# Designing a minibinder against a glutathione-dependent peroxiredoxin

A histidine flanked by leucine side chains marks this site on a glutathione-dependent peroxiredoxin from Gammaproteobacteria. Every structure and outcome here is computed, and none rests on a binding measurement.

Target sequence: MLFAVPGAFTPTCSAKHLPGYVEHFEQFRKRGIEVLCTAVNDPFVMQAWGRSQLIPDGLHLLPDGNAELARALGLEIDASGSGMGLRSRRYALYADDAVVKALFVEEPGEFKVSAADYVLQHLPD

Starting binder: QNFFIFINERKGQVLVIVEDEFGTLFLNLNASELIRRLRERRGLSEEDRREARREIRREARRRAREILRRQ

Modelled complex:
Amino acid sequence: MLFAVPGAFTPTCSAKHLPGYVEHFEQFRKRGIEVLCTAVNDPFVMQAWGRSQLIPDGLHLLPDGNAELARALGLEIDASGSGMGLRSRRYALYADDAVVKALFVEEPGEFKVSAADYVLQHLPD
Amino acid sequence: QNFFIFINERKGQVLVIVEDEFGTLFLNLNASELIRRLRERRGLSEEDRREARREIRREARRRAREILRRQ
């Protein structure tokens, strides 16, 4: 499971999105699902954010500071209006044995379908 | 060094995420020929499909290491 946030330290990301995956981490681990978190932030920001969160061992924080992953998925957004520059949309991507099986993409300003509890209830076969 | 590999059959792409002591690298491999091998095995046993996925992962890692060597 790879989930993406628009930015480290942003309110929803720090208060809800990442904490939800931390809370449900054992459910993912028991099912053999690795948990990866990505954001369009540099490695130093991501490391500081990880230290500010209680990240379990095995939950990976992956800095996409040049938006290479966001662009490869076609999920980049222009957040210049908020002073954030190029960022990613909020999403969750599920793969089984490396094969992408589902992509849960939030509508702008929403937080529902990419949440840990939601994706756990909606995993495809 | 960790490799996280995502096979996106719909887009014909293989995404490779390399995590090591120096940072994180994201690679988008154009891999339509590798994806075709996986698709050709959809009607076969689960064991044959697993082997096809292992072959794709090995090739994706090999290509990722070659790219990293040139940087």
């Amino acid at each position: 499971m790879l989930f993406a946030v628009p930015g480290a330290f942003t309110p929803t990301c720090s208060a809800k999105h990442l904490p939800g995956y931390v809370e449900h981490f054992e459910q993912f681990r028991k099912r053999g699902i690795e948990v990866l978190c990505t954001a369009v932030n540099d490695p130093f920001v991501m490391q500081a954010w990880g230290r500010s969160q209680l990240i379990p061992d095995g939950l990976h924080l992956l800095p996409d500071g040049n938006a290479e992953l966001a662009r490869a998925l076609g999920l980049e957004i222009d957040a210049s209006g908020s002073g954030m520059g190029l960022r990613s949309r909020r999403y969750a991507l599920y793969a089984d044995d490396a094969v992408v099986k589902a992509l849960f993409v939030e509508e702008p300003g929403e937080f529902k379908v990419s949440a840990a509890d939601y994706v756990l209830q909606h995993l495809p076969d | 060094q960790n490799f996280f590999i995502f096979i996106n059959e719909r887009k014909g792409q293989v995404l490779v995420i390399v995590e090591d002591e120096f940072g994180t690298l994201f690679l988008n491999l154009n891999a339509s020929e590798l994806i075709r091998r996986l698709r050709e095995r959809r009607g076969l046993s689960e064991e044959d499909r697993r082997e096809a996925r292992r072959e794709i992962r090995r090739e994706a890692r090999r290509r990722a290491r070659e790219i990293l060597r040139r940087q």

The 71-residue minibinder meets the target mainly through three strands, with help from its second helix. Each variant is made from, and compared with, the current lead, initially the starting binder.

## I17S

Problem: Binder I17, on the second strand, packs against target L62. What does serine do here?

Solution: Predicted affinity falls sharply, and no reliable pose emerges. Small, polar serine probably leaves the leucine poorly covered.

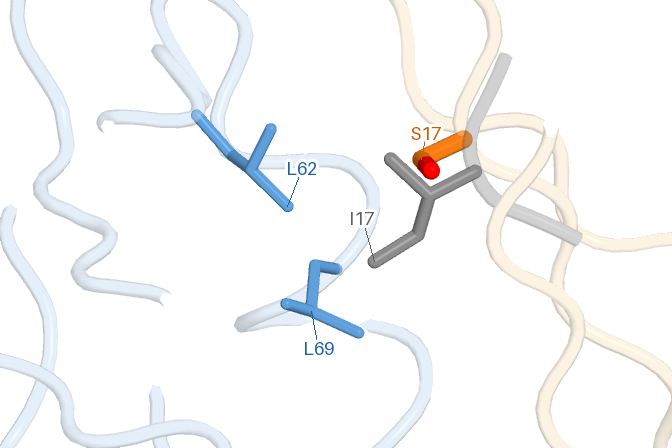
I17S beside target L62 and L69, with the old side chain gray, the new one orange and target residues blue. In every panel, a dashed line is a polar contact in that particular model; some don't hold up in repeat predictions, and the text doesn't count them.

## F6W

Problem: On the binder's first strand, F6 nestles among target L2, L36, L93, A95 and V100. How does tryptophan compare?

Solution: The variant is a far poorer predicted binder, with no dependable placement. The larger ring likely overfills this hydrophobic pocket.

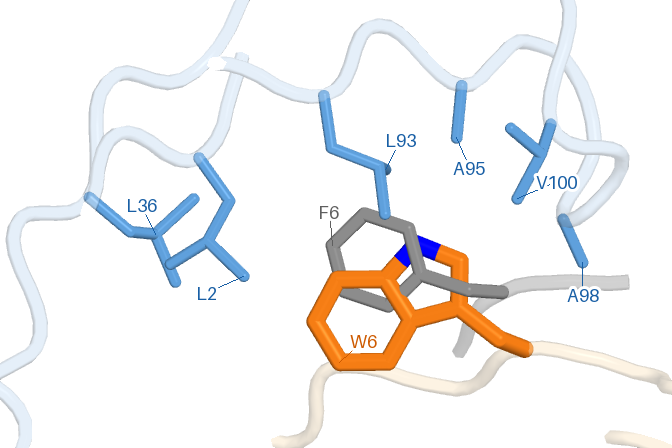
F6W among target L2, L36, L93, A95, A98 and V100.

## F4A

Problem: Binder F4, also on the first strand, lies against target L36 and H60. What follows from trimming it to alanine?

Solution: The modelled interaction gets much weaker, and the pose becomes uncertain. A methyl group presumably cannot replace the ring's broad packing surface.

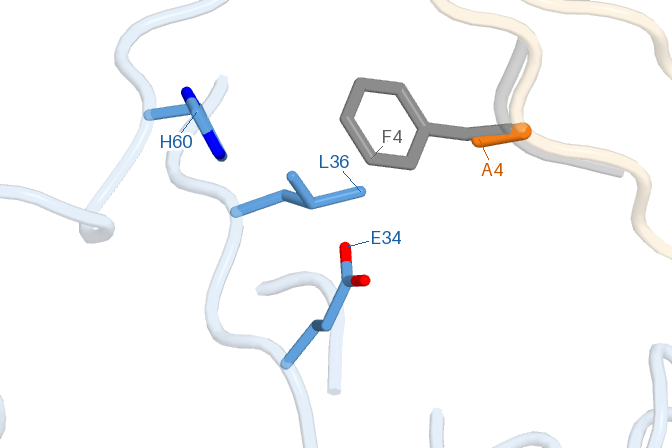
F4A near target E34, L36 and H60.

## T24I and F26R

Problem: On the binder's third strand, T24 touches target L62, while F26 covers L62, P63, D64 and L69. How do isoleucine and arginine fare together?

Solution: Predicted affinity holds about level, so the current lead stays. I24 only grazes P63, and R26 finds no lasting partner. Elsewhere, binder F4 gains target L62, N8 gains V100, I17 trades L62 for L69, and N28 leaves A72. This repacking may offset the losses.

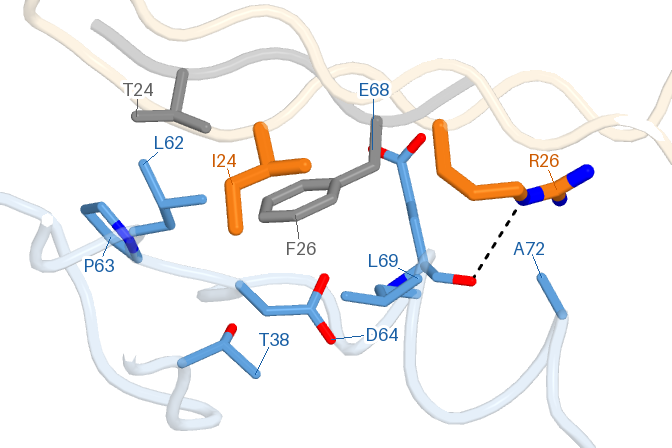
T24I and F26R, with target residues including L62, P63, D64 and L69.

## N2H and I5W

Problem: In the binder's first strand, N2 skims target H60 and I5 skims A98. What happens with histidine and tryptophan in their places?

Solution: The variant is predicted to bind far worse and lacks a trustworthy pose. The added bulk may disturb the strand, but either swap could be responsible.

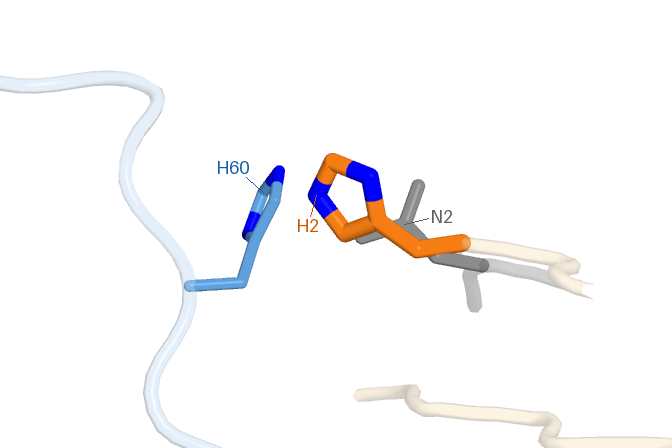
N2H beside target H60.

## R57K

Problem: Binder R57, in the second helix, forms a salt bridge with target D97 and packs against A98. Does lysine change anything?

Solution: Predicted affinity rises, and this variant becomes the current lead. K57 keeps both contacts, while binder I5 now packs against A98. Lysine preserves the charge, and its slimmer tip may let the neighboring strand settle closer.

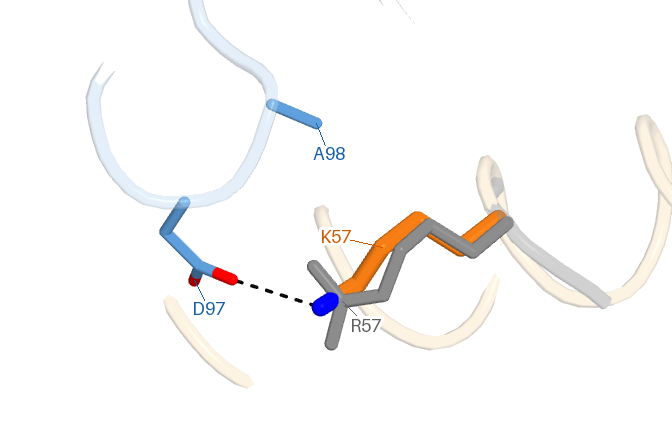
R57K with target D97 and A98.

## N8Q and L15V

Problem: Binder N8, on the first strand, brushes target V100, and L15, on the second, rests on L73. What comes of lengthening one and shortening the other?

Solution: The modelled interaction gets far weaker, with no credible pose. Valine may fall short of the target, or glutamine may crowd it; the pair does not separate these possibilities.

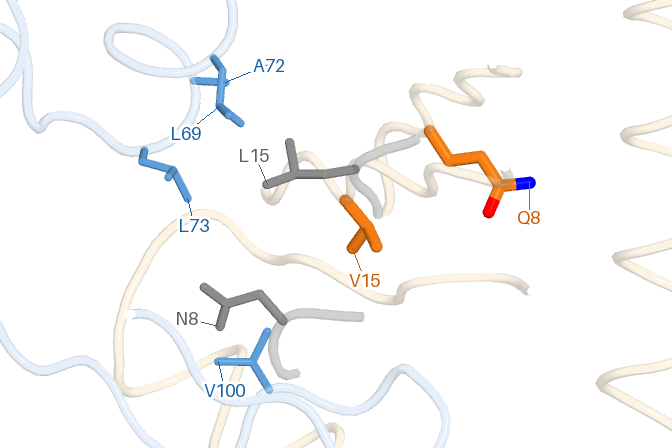
N8Q and L15V laid onto the earlier design's pose, near target L69, A72, L73 and V100.

## N28V and L29F

Problem: On the binder's third strand, N28 meets target A72, while L29 has no regular target contact. How do valine and phenylalanine perform?

Solution: This is a better predicted binder, and both swaps are carried forward. V28 keeps the A72 contact, and F29 still has no steady partner. Binder F4 gains target E34, E9 gains V99, and L15 shifts from L73 to L69. Binder Q13 loses its hydrogen bond to the A72 backbone, and K57 leaves A98. Valine plausibly suits both a strand and a nonpolar neighbor, but neither swap can be credited alone.

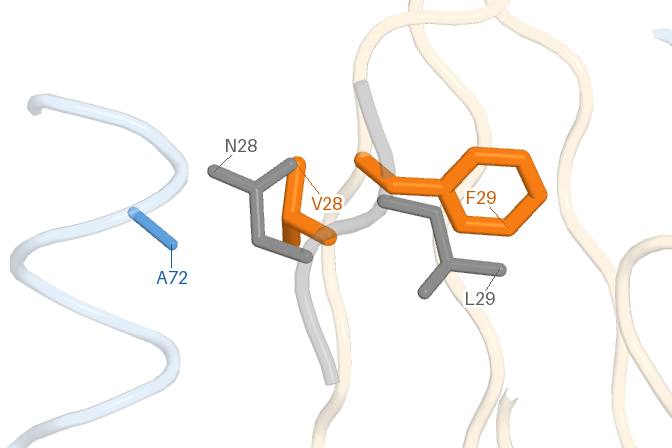
N28V and L29F with target A72.

## D20K

Problem: Binder D20 sits in the loop between the second and third strands, without a persistent target contact. What does reversing its charge do?

Solution: The modelled interaction gets stronger, so K20 joins the current lead. The lysine has no steady partner either, but binder F22 now packs against target P43 and F44, and T24 hydrogen-bonds to the P63 backbone. Binder F26 leaves L62, and V28 leaves A72. The benefit seems indirect, perhaps from easing repulsion with the binder's own E19 and E21 and reseating the loop.

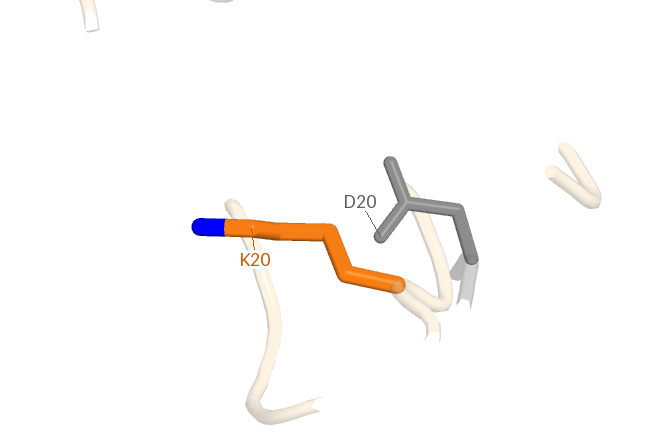
D20K, with no target residue near enough to be drawn.

## I5N

Problem: Binder I5 now packs against target A98. How does polar asparagine compare?

Solution: Predicted affinity drops steeply. N5 hardly reaches A98, suggesting that this position benefits from isoleucine's nonpolar surface and preference for strands.

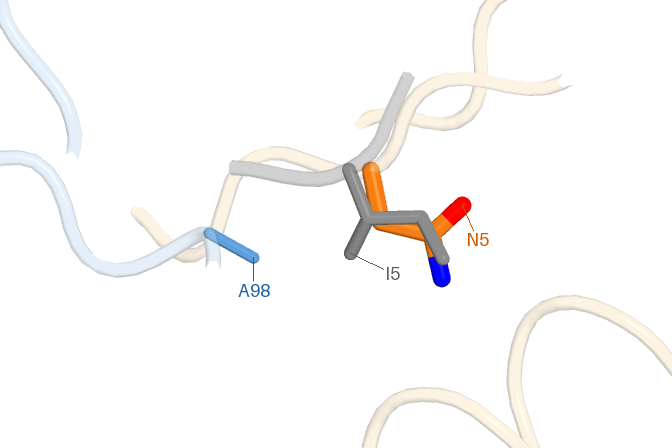
I5N beside target A98.

## F26Y

Problem: Binder F26 lies over target P63, D64 and L69. What does adding a hydroxyl do?

Solution: The variant is predicted to bind about as well, and F26 is retained. Y26 keeps the packing and adds hydrogen bonds to target T38 and the backbone of L62 and P63. These may merely repay the cost of taking the hydroxyl out of water.

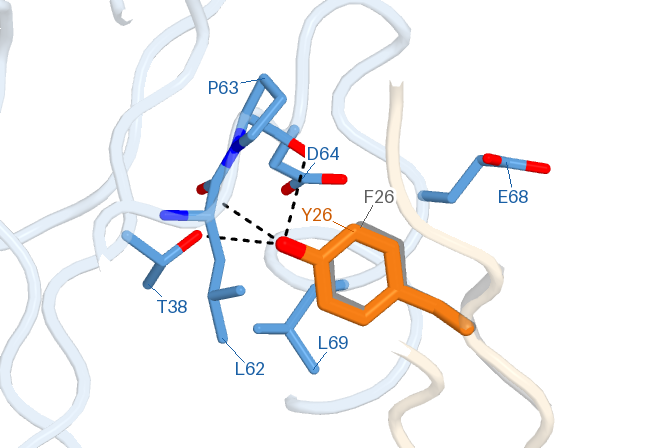
F26Y, with target residues including T38, L62, P63 and L69.

## E19L

Problem: Binder E19, on the second strand, hydrogen-bonds to target H60 and packs against H60 and L62. What happens with leucine?

Solution: A much poorer predicted binder results, with no convincing pose. Leucine cannot accept a hydrogen bond, which likely leaves the histidine without its polar partner.

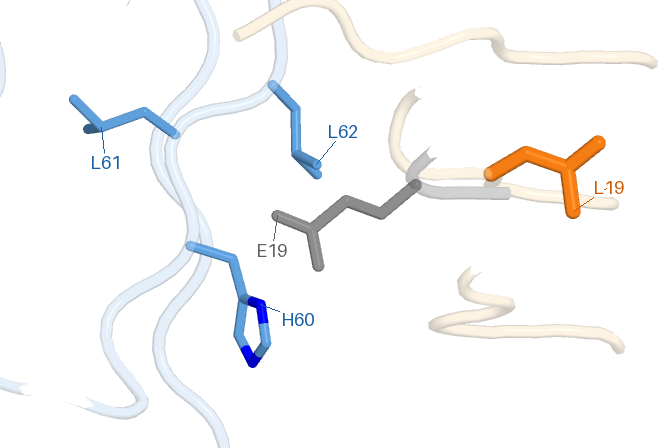
E19L laid onto the earlier design's pose, near target H60, L61 and L62.

## G23A

Problem: Binder G23, in the loop before the third strand, lightly touches target P43 and P63. What is the effect of an extra methyl group?

Solution: Predicted affinity falls a long way, and the binder's placement is unclear. The turn may need backbone angles that favor glycine, or may lack room for a side chain.

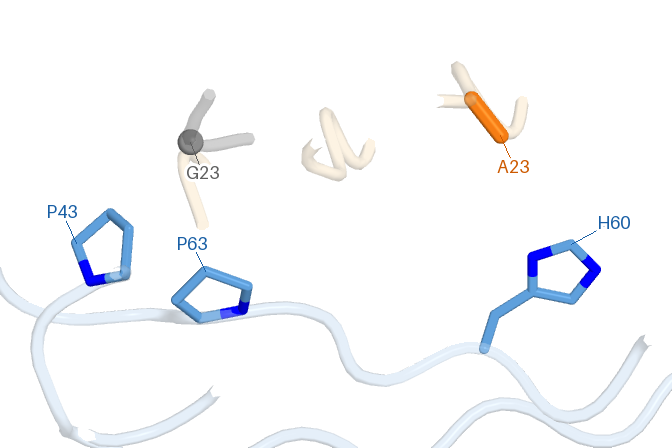
G23A laid onto the earlier design's pose, near target P43, H60 and P63.

## E19I and T24L

Problem: Binder E19 hydrogen-bonds to target H60 and T24 to the P63 backbone, and both touch L62. How does an all-hydrocarbon pair fare?

Solution: The modelled interaction gets much weaker. I19 packs against H60 and L62, and L24 against L62 and P63, but both hydrogen bonds vanish. Binder F22 also loses P43 and F44, and E9 loses V99. Nonpolar packing apparently cannot compensate, though each swap's share is unknown.

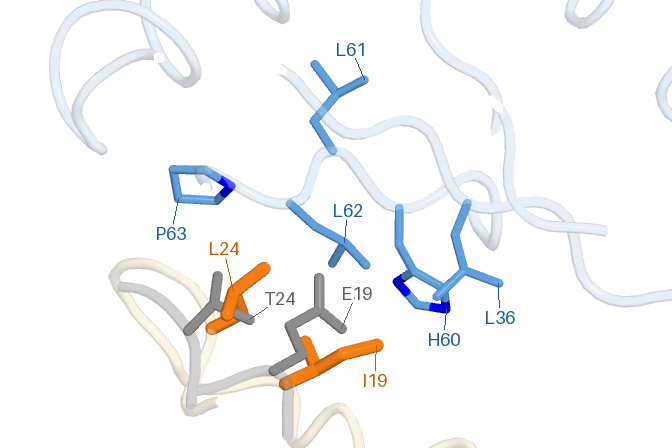
E19I and T24L, with target residues including H60, L62 and P63.

## T24L

Problem: Binder T24 touches target L62 and hydrogen-bonds to the P63 backbone. What does leucine do by itself?

Solution: The variant is predicted to bind much worse. L24 packs against L62 and P63 without the hydrogen bond, and the pose shifts: binder F6 loses L36, and F26 loses P63 and D64. Shape may matter alongside the bond, since isoleucine, beta-branched like threonine, was tolerated with F26R in an earlier lead.

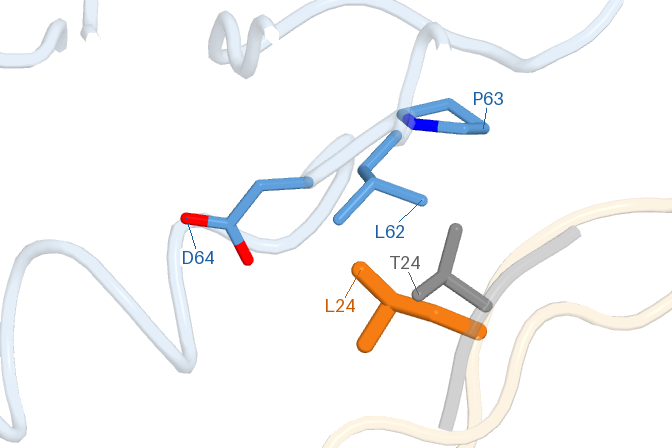
T24L near target L62, P63 and D64.

## I7L

Problem: Binder I7, on the first strand, forms backbone hydrogen bonds with target A98 and V100 and packs against A98 and V99. How does its isomer leucine compare?

Solution: Predicted affinity falls, and I7 stays. L7 keeps the backbone bonds and the V99 contact but no longer packs against A98, probably because its branch sits farther from the backbone.

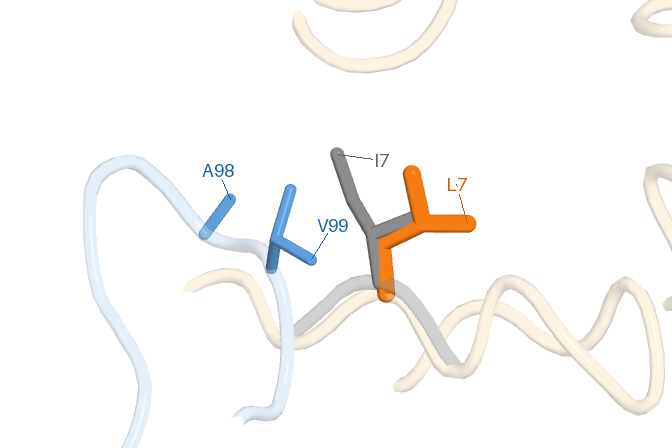
I7L beside target A98 and V99.

## The final design

The best design carries D20K, N28V, L29F and R57K. It is a far better predicted binder than the start, and its interface is modelled with confidence.

Final binder: QNFFIFINERKGQVLVIVEKEFGTLFLVFNASELIRRLRERRGLSEEDRREARREIKREARRRAREILRRQ

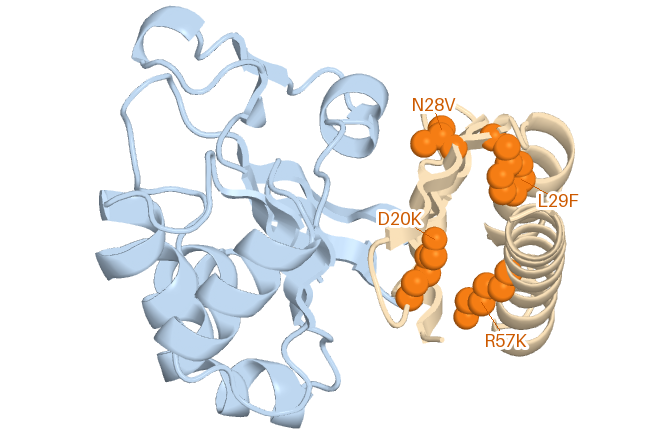
The final complex, with the target pale blue, the binder pale orange and side chains that differ from the start as orange spheres.

## What this target wants

The predictions favor a binder strand that pairs with the target backbone at A98 and V100. It needs phenylalanine at position 4 against target L36 and H60, phenylalanine at 6 in the hydrophobic pocket, and isoleucine at 5 and 7 beside A98.

Around target H60, L62 and P63, they favor nonpolar I17, hydrogen-bonding E19 and T24, and phenylalanine or tyrosine at 26. The binder's loop does best with K20 and G23, with F22 reaching target P43 and F44. Positive charges at binder positions 53 and 57 meet target D97, with lysine preferred at 57. V28 and F29 are supported only as a pair.

The predictions argue against enlarging F6, shrinking F4, making positions 5 or 17 polar, adding a side chain at 23, or placing leucine at 7, 19 or 24.